# Redesigning a nanobody against a bacterial ClpS domain

The surface this nanobody covers has three parts: the target's N-terminal tail, a loop running into a short helix, and a longer helix alongside. The target is a bacterial protein containing the core domain of the adaptor ClpS. All structures and effects on binding described here come from computer prediction, not from experiment.

Target sequence: MLAQAAAPPPGQLAPEEVVDVGTGGGEGSKVFLFNCECHSFEEVISQLLKAVPGMIRPLAEKLAWRVHTQGLAEVFRGSASECDRVAKVLGETGLIVQVL

Starting nanobody: EVQLVESGGGLVQPGGSLRLSCAASGFTFSNVFMSWVRQAPGKGLEWVSYISSSGYFINYADSVKGRFTISRDNSKNTLYLQMNSLRAEDTASYYCARLGNIGSGADVWGQGTLVTVSS

Backbone model:
């Protein structure tokens, strides 16, 4: 099973090895994208480009890689209503998203 | 038929260079992340490098940074690995691999090409 033995390197974000789930207390809301093993890289990248204002392909590729290696990535920050709109568009294809 | 075929391996002296190629067929090459993985004789698999579908986002294992360069030509459905300043510890079979769904490991592998770095 070569695929299981050849895991990509951890794209470890320094302090984010354990995601501290902040429960409130911040400015605005955040949208997190989670891995589900049911979408290709291109599907994730395309939906990020569609959903997130100002998203560019290099960043979308980096975020998709982060989801792949870390299990999740923060993909947007904004007001609660902006985050709800972003999360709705991301979720249209079945991506697993959460607004926090 | 989905297929990856590596080429360019061979015998080279320490300090030398080689360029590996991986020809892809049977899928939309420009839509996938690709990787090089190597396996030294009697050892486990070691990830070497990956490259995003556009070629913009690239990363390397620490053991090869500054010596190896991954690239791709989406118009030719080909992945490359330029290996410079080769060392004996780079001796391995080098595999081209396609990354599958996000969160999963590689789902298509080539047959491998042997690189031997020896006096």
């Amino acid at each position: 099973m070569l695929a299981q033995a050849a895991a990509p390197p951890p794209g470890q974000l320094a302090p984010e090895e354990v995601v501290d789930v902040g429960t409130g207390g911040g400015e605005g809301s955040k949208v997190f994208l989670f891995n589900c093993e049911c979408h290709s890289f291109e599907e994730v990248i395309s939906q990020l480009l569609k959903a997130v204002p100002g998203m560019i392909r290099p960043l979308a590729e980096k975020l998709a890689w982060r989801v792949h290696t870390q299990g999740l990535a923060e993909v947007f920050r904004g007001s609660a209503s902006e985050c709800d709109r972003v999360a709705k568009v991301l979720g249209e294809t079945g991506l697993i998203v959460q607004v926090l | 038929e989905v297929q990856l075929v590596e080429s360019g391996g061979g015998l080279v002296q320490p300090g030398g260079s080689l360029r590996l190629s991986c020809a892809a067929s049977g899928f939309t090459f420009s839509n996938v992340f690709m990787s090089w993985v190597r396996q030294a004789p009697g050892k486990g698999l070691e990830w070497v490098s990956y490259i995003s579908s556009s070629g913009y986002f690239i990363n390397y294992a620490d053991s090869v940074k500054g010596r190896f360069t991954i690239s791709r030509d989406n118009s030719k459905n080909t992945l490359y690995l330029q290996m410079n300043s080769l060392r004996a510890e780079d001796t391995a079979s080098y595999y081209c691999a396609r990354l599958g769904n996000i969160g999963s490991g590689a789902d298509v592998w080539g047959q491998g090409t042997l690189v031997t770095v020896s006096s």

Residues are numbered sequentially along each chain, with no antibody numbering scheme. Mutations are always in the binder, and each candidate is compared with the parent sequence, the best design up to that point.

## Candidate 1

Binder F57, in CDR2, rests on target K62 and W65. N101, in CDR3, lies against target E37 and H39 and hydrogen-bonds to the E37 backbone. With F57Q+N101R, how would the binder fare relative to the parent sequence?

Likely on par, so neither mutation is kept. Q57 leaves target W65 for P58 and E61, keeping K62 and bonding to the P58 backbone. R101 shifts its hydrogen bond to the backbone of target C38. The exchanged contacts seem to be of similar worth.

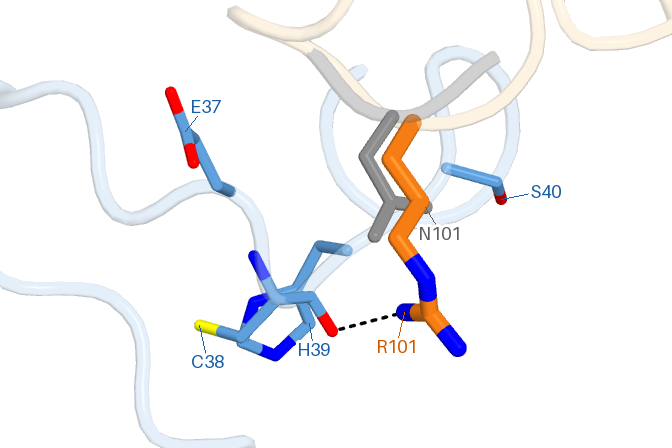
N101R beside target E37, C38, H39 and S40, with the old side chain in gray, the new one in orange and target residues in blue. Only one of the repeated predictions is pictured each time, with dashes for its possible hydrogen bonds; some don't hold up in repeat predictions, and the text doesn't count them.

## Candidate 2

N31, in CDR1, touches target E42, while S54, in CDR2, hydrogen-bonds to target E61 through both backbone and side chain. Does N31S+S54P improve or worsen predicted binding?

It worsens it, and the parent sequence stays. The candidate has no reliable binding pose. Proline lacks both a backbone NH and a hydroxyl, so it could not bond to E61 as serine does, though N31S may also contribute.

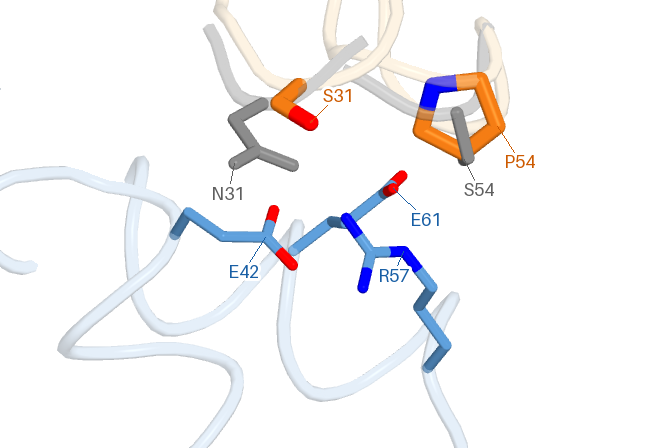
S54P and N31S with target E42, R57 and E61.

## Candidate 3

Y56, in CDR2, leans on target P58. I102, in CDR3, sits among target F41, V44, A64, V67 and H68, its backbone bonded to that of H39. If the binder carried Y56S+I102D, would predicted binding get stronger?

No, it would weaken, and the pair is dropped. The complex cannot be modelled with confidence. Burying aspartate's charge in a largely hydrophobic pocket is probably costly, and serine offers P58 little of tyrosine's surface.

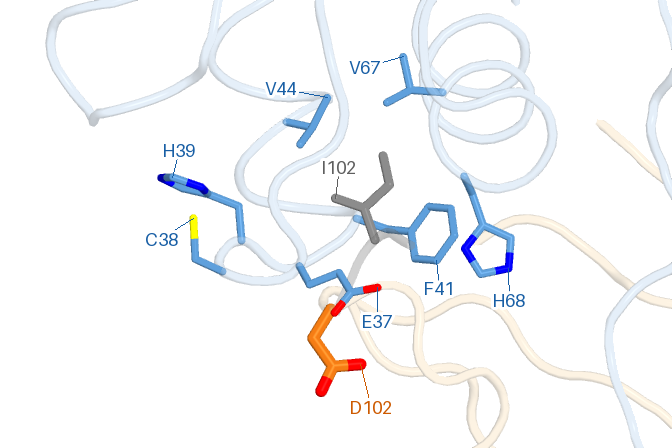
I102D, laid onto the parent's pose, with target H39, F41, V44, V67 and H68.

## Candidate 4

F33, in CDR1, contacts target F41, I45, E61 and W65, whereas S104, in CDR3, only grazes target E37 and H68. Is F33P+S104A expected to bind worse than the parent sequence?

No, it is predicted to bind far better and becomes the parent sequence. P33 keeps only target F41, and A104 settles against target E37. Binder S35 gains a hydrogen bond to the backbone of target A6, and framework V37 and W47 add contacts with the tail, while binder L45 loses target L2 and L99 loses target F41. Removing a bulky ring may let the binder seat better, but either mutation could be responsible.

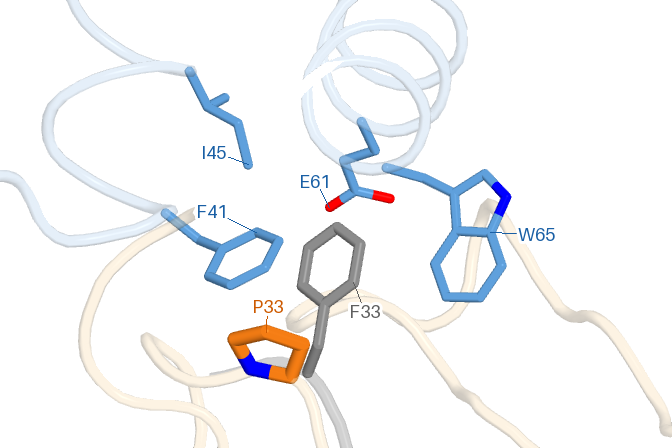
F33P with target F41, I45, E61 and W65.

## Candidate 5

In CDR3, G100 skims target S40 and F41, I102 fills its pocket while bonding to the backbones of target E37 and H39, and the G103 backbone bonds to target H68. Does G100R+I102L+G103E gain or lose predicted affinity?

It loses a great deal and is discarded. No dependable pose emerges. The glycines may supply a tight turn that larger residues disturb, and leucine branches differently from isoleucine, but these effects cannot be separated.

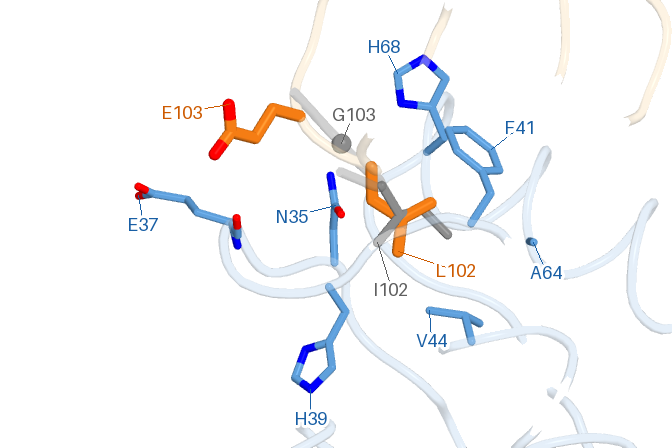
I102L and G103E with target N35, E37, H39, F41, V44, A64 and H68.

## Candidate 6

P33 sits against target F41, and S54 bonds to target E61. Hypothetically, would P33R+S54N make the modelled binding worse or better?

Far worse, so the parent sequence stands. The binder's placement becomes uncertain. A long, charged arginine plausibly suits the aromatic face of F41 poorly, and asparagine may not reproduce serine's bonding geometry.

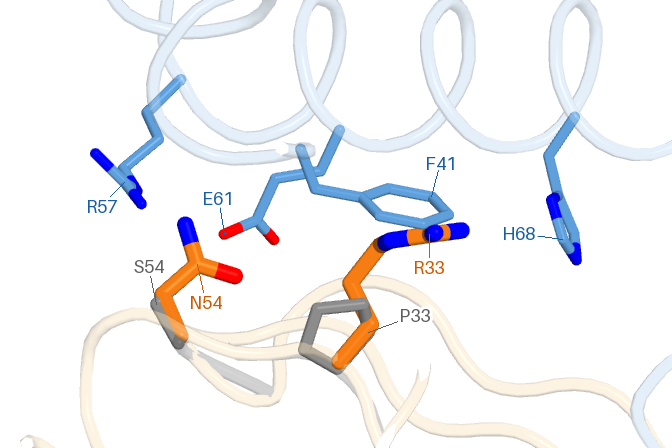
P33R and S54N, laid onto the parent's pose, with target F41, R57, E61 and H68.

## Candidate 7

S54 bonds to target E61, and the G103 backbone to target H68. Were the binder to carry S54I+G103F, how would it compare with the parent sequence?

Likely far worse, and it is set aside without a trustworthy pose. Isoleucine puts a nonpolar group beside charged target R57 and E61, while phenylalanine may crowd the spot where CDR3 approaches H68.

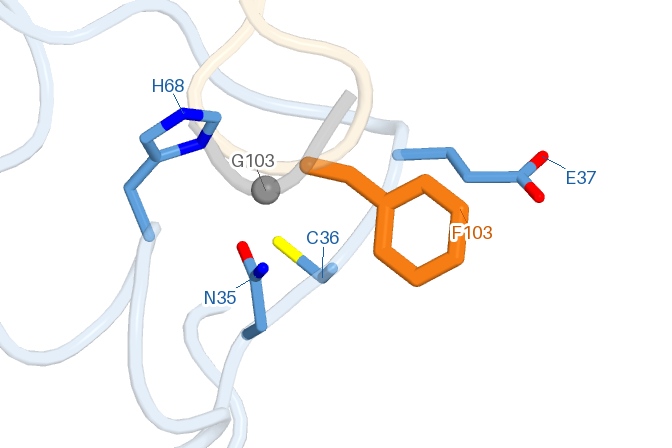
G103F with target N35, C36, E37 and H68.

## Candidate 8

N101 lies along target E37, C38 and H39, bonding to the E37 backbone. A106, also in CDR3, brushes target A6. Is N101S+A106I predicted to improve or worsen binding?

It worsens it sharply in the prediction and is not kept. S101 touches only E37, without the hydrogen bond, and I106 finds no lasting contact. Binder S35 loses its bond to target A6, and binder V37 and L45 lose target A5. The bulkier I106 may displace the tail, though the shortened residue 101 could matter too.

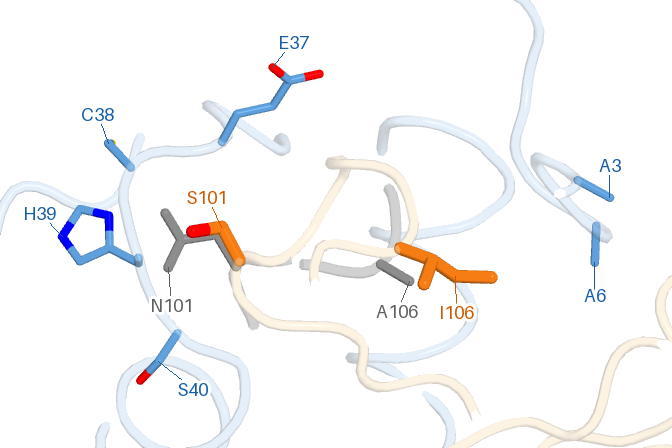
N101S and A106I with target A3, A6, E37, C38, H39 and S40.

## Candidate 9

S54 bonds to target E61, and F57 covers target E61, K62 and W65. With S54E+F57Q, would binding be expected to strengthen?

Yes, it is predicted to strengthen, and this becomes the parent sequence. E54 forms a salt bridge with target R57 and retains the backbone bond to E61, while Q57 keeps phenylalanine's partners. Binder N59 gains a hydrogen bond to target W65, and binder A106 a backbone bond to target A3. The salt bridge, unavailable to proline, asparagine or isoleucine, may outweigh repulsion from nearby E61, although neither mutation is tested alone.

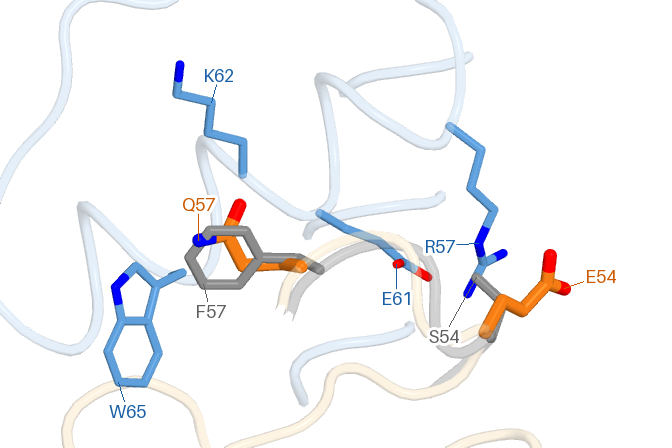
F57Q and S54E with target R57, E61, K62 and W65.

## Candidate 10

S52, in CDR2, touches and hydrogen-bonds to target E61, while G100 makes only glancing contact with target S40 and F41. Is S52E+G100S a worse binder than the parent sequence in the model?

Yes, far worse, and it is dropped. No convincing pose is found. E52 would replace a hydrogen-bond donor with a negative charge facing E61, which probably repels it. Losing glycine's flexibility may add to the cost.

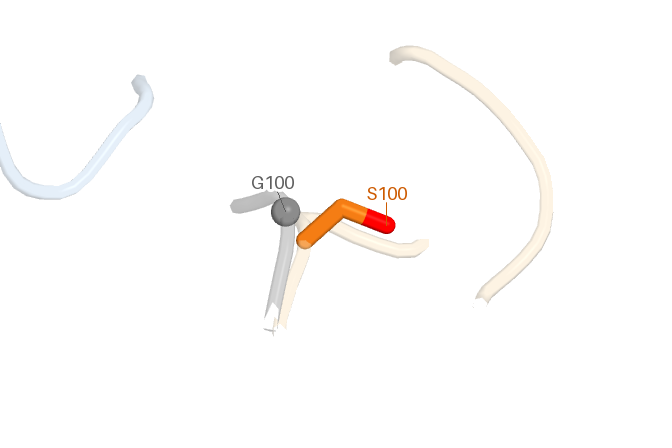
G100S, laid onto the parent's pose, with no target residue near enough to be drawn.

## Candidate 11

Y56 now spans target R57, P58 and E61, and its backbone bonds to E61. A97, at the base of CDR3, lightly touches target A6. Does Y56S+A97S gain or lose computed affinity?

It loses heavily, and the parent sequence remains. The pose is unreliable. Y56S also appears in candidate 3, which suggests that the ring's broad contact matters, without clearing A97S.

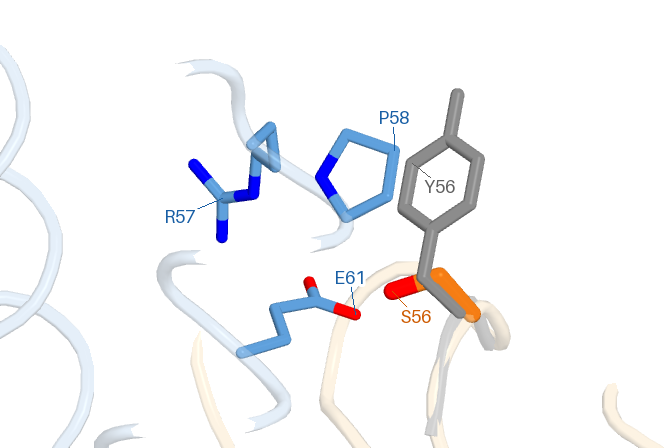
Y56S, laid onto the parent's pose, with target R57, P58 and E61.

## Candidate 12

Y56 covers target R57, P58 and E61, and L99, in CDR3, rests on target A6. Would Y56L+L99F make predicted binding worse or better?

Much worse, so neither is adopted. The binder has no well-defined placement. Leucine is hydrophobic but lacks tyrosine's flat face, and F99 might crowd the target's tail.

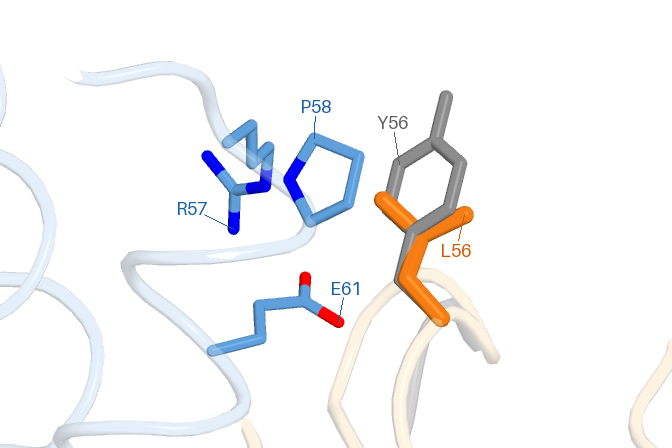
Y56L with target R57, P58 and E61.

## Candidate 13

In CDR2, S52 bonds to target E61, G55 just reaches it, and Y56 lies over target R57, P58 and E61. How would S52T+G55N+Y56W fare against the parent sequence?

Likely far worse, and it is discarded with its pose unresolved. Threonine keeps a hydroxyl and tryptophan an aromatic face, but all three mutations add bulk. The loop may fit around E61 too closely to accept them together.

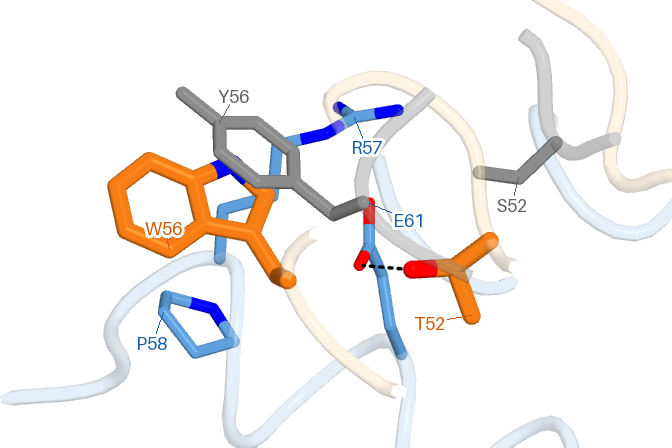
Y56W and S52T with target R57, P58 and E61.

## Candidate 14

V32, in CDR1, has no consistent target contact. N101 lies along target E37, C38 and H39 and bonds to the E37 backbone. Does V32Y+N101R improve or worsen modelled binding?

Neither; it looks neutral, and the parent sequence is unchanged. Y32 also stays clear of the target. R101 keeps the same neighbours and bonds to the C38 backbone instead, apparently an even trade, as in candidate 1.

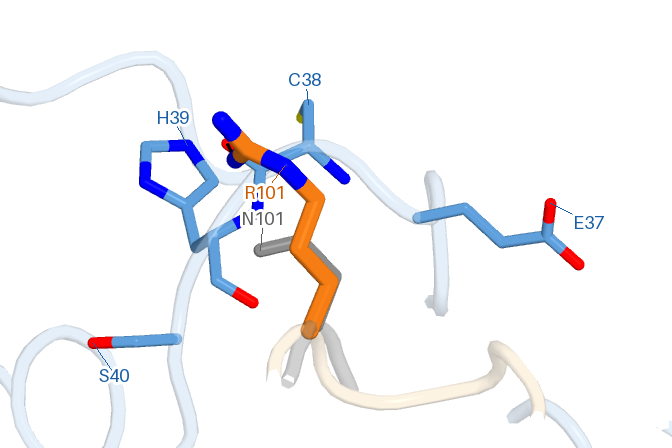
N101R with target E37, C38, H39 and S40.

## Candidate 15

Y50, in CDR2, lies against target W65, and L99 against target A6. If the binder carried Y50W+L99A, would computed binding get stronger?

No, it would weaken, and the pair is not carried forward. W50 keeps W65 and reaches target F41, A99 trades A6 for F41, and binder N101 gains a bond to the backbone of target S40. However, binder S35, V37 and W47 lose contacts with target A6, A5 and A7 respectively. As in candidate 8, a looser hold on the tail may explain the decline.

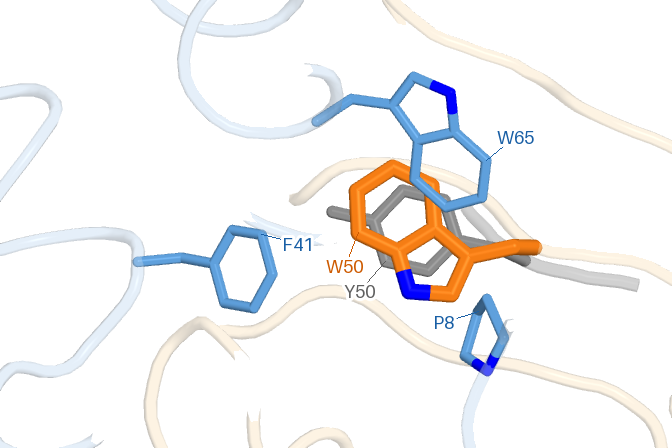
Y50W with target P8, F41 and W65.

## Candidate 16

N31 touches target E42, G55 grazes target E61, and N101 bonds to the backbone of target E37 while contacting C38 and H39. Is N31S+G55R+N101R predicted to bind worse than the parent sequence?

No, it is predicted to bind better and becomes the parent sequence. S31 only skims E42, R55 only skims E61, and R101 makes faint contacts with target E37 through F41 and H68. Binder Y50 gains target F41. These contacts do not explain the gain. Added positive charge near the target's glutamates might help, but both earlier candidates with N101R are neutral.

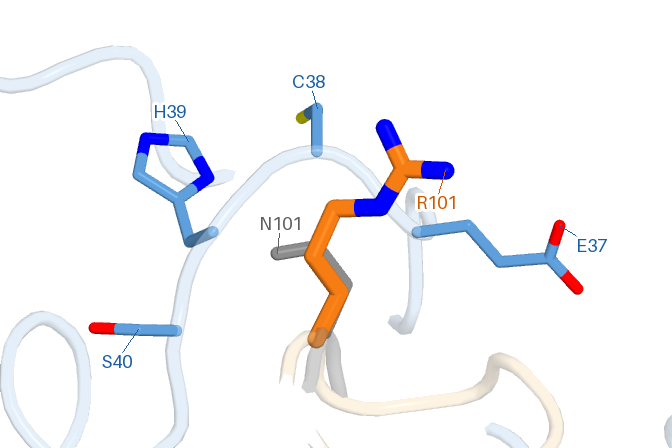
N101R near target E37, C38, H39 and S40.

## The resulting design

Candidate 16 is the best overall, carrying N31S+F33P+S54E+G55R+F57Q+N101R+S104A. Its interface is modelled with confidence, and it is predicted to bind far better than the starting nanobody.

Final sequence: EVQLVESGGGLVQPGGSLRLSCAASGFTFSSVPMSWVRQAPGKGLEWVSYISSERYQINYADSVKGRFTISRDNSKNTLYLQMNSLRAEDTASYYCARLGRIGAGADVWGQGTLVTVSS

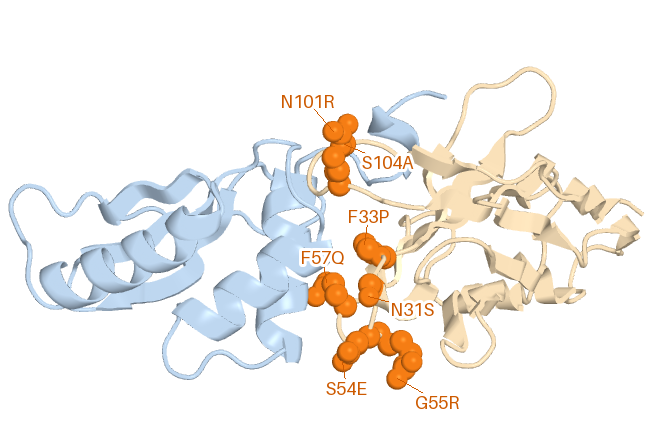
The whole final complex, with the target in pale blue, the binder in pale orange and the side chains that differ from the start as orange spheres.

## What the predictions favor

Every candidate combines mutations, so preferences at single positions are inferences.

At the hydrophobic pocket of target F41, V44, A64 and V67, the predictions favor isoleucine at binder position 102, with glycines at 100 and 103 and backbone bonds to target H39 and H68. Compact residues at 33 and 104, proline and alanine, accompany the largest gain. Position 101 accepts asparagine or arginine.

Along the longer helix, they favor serines at binder positions 52 and 53 bonding to target E61, glutamate at 54 pairing with target R57, and tyrosine at 56 covering target P58. Binder Y50, Q57 and N59 surround target W65.

At the tail, they favor keeping binder S35 bonded to the backbone of target A6, with hydrophobic V37, L45, W47 and L99 against target A5 through P8.

The changes to avoid are those seen in candidates with weaker predicted binding: charge at 33 or 102, side chains at 100 or 103, an acid at 52, replacement of Y56, and mutations that loosen the tail, even when they add contacts elsewhere.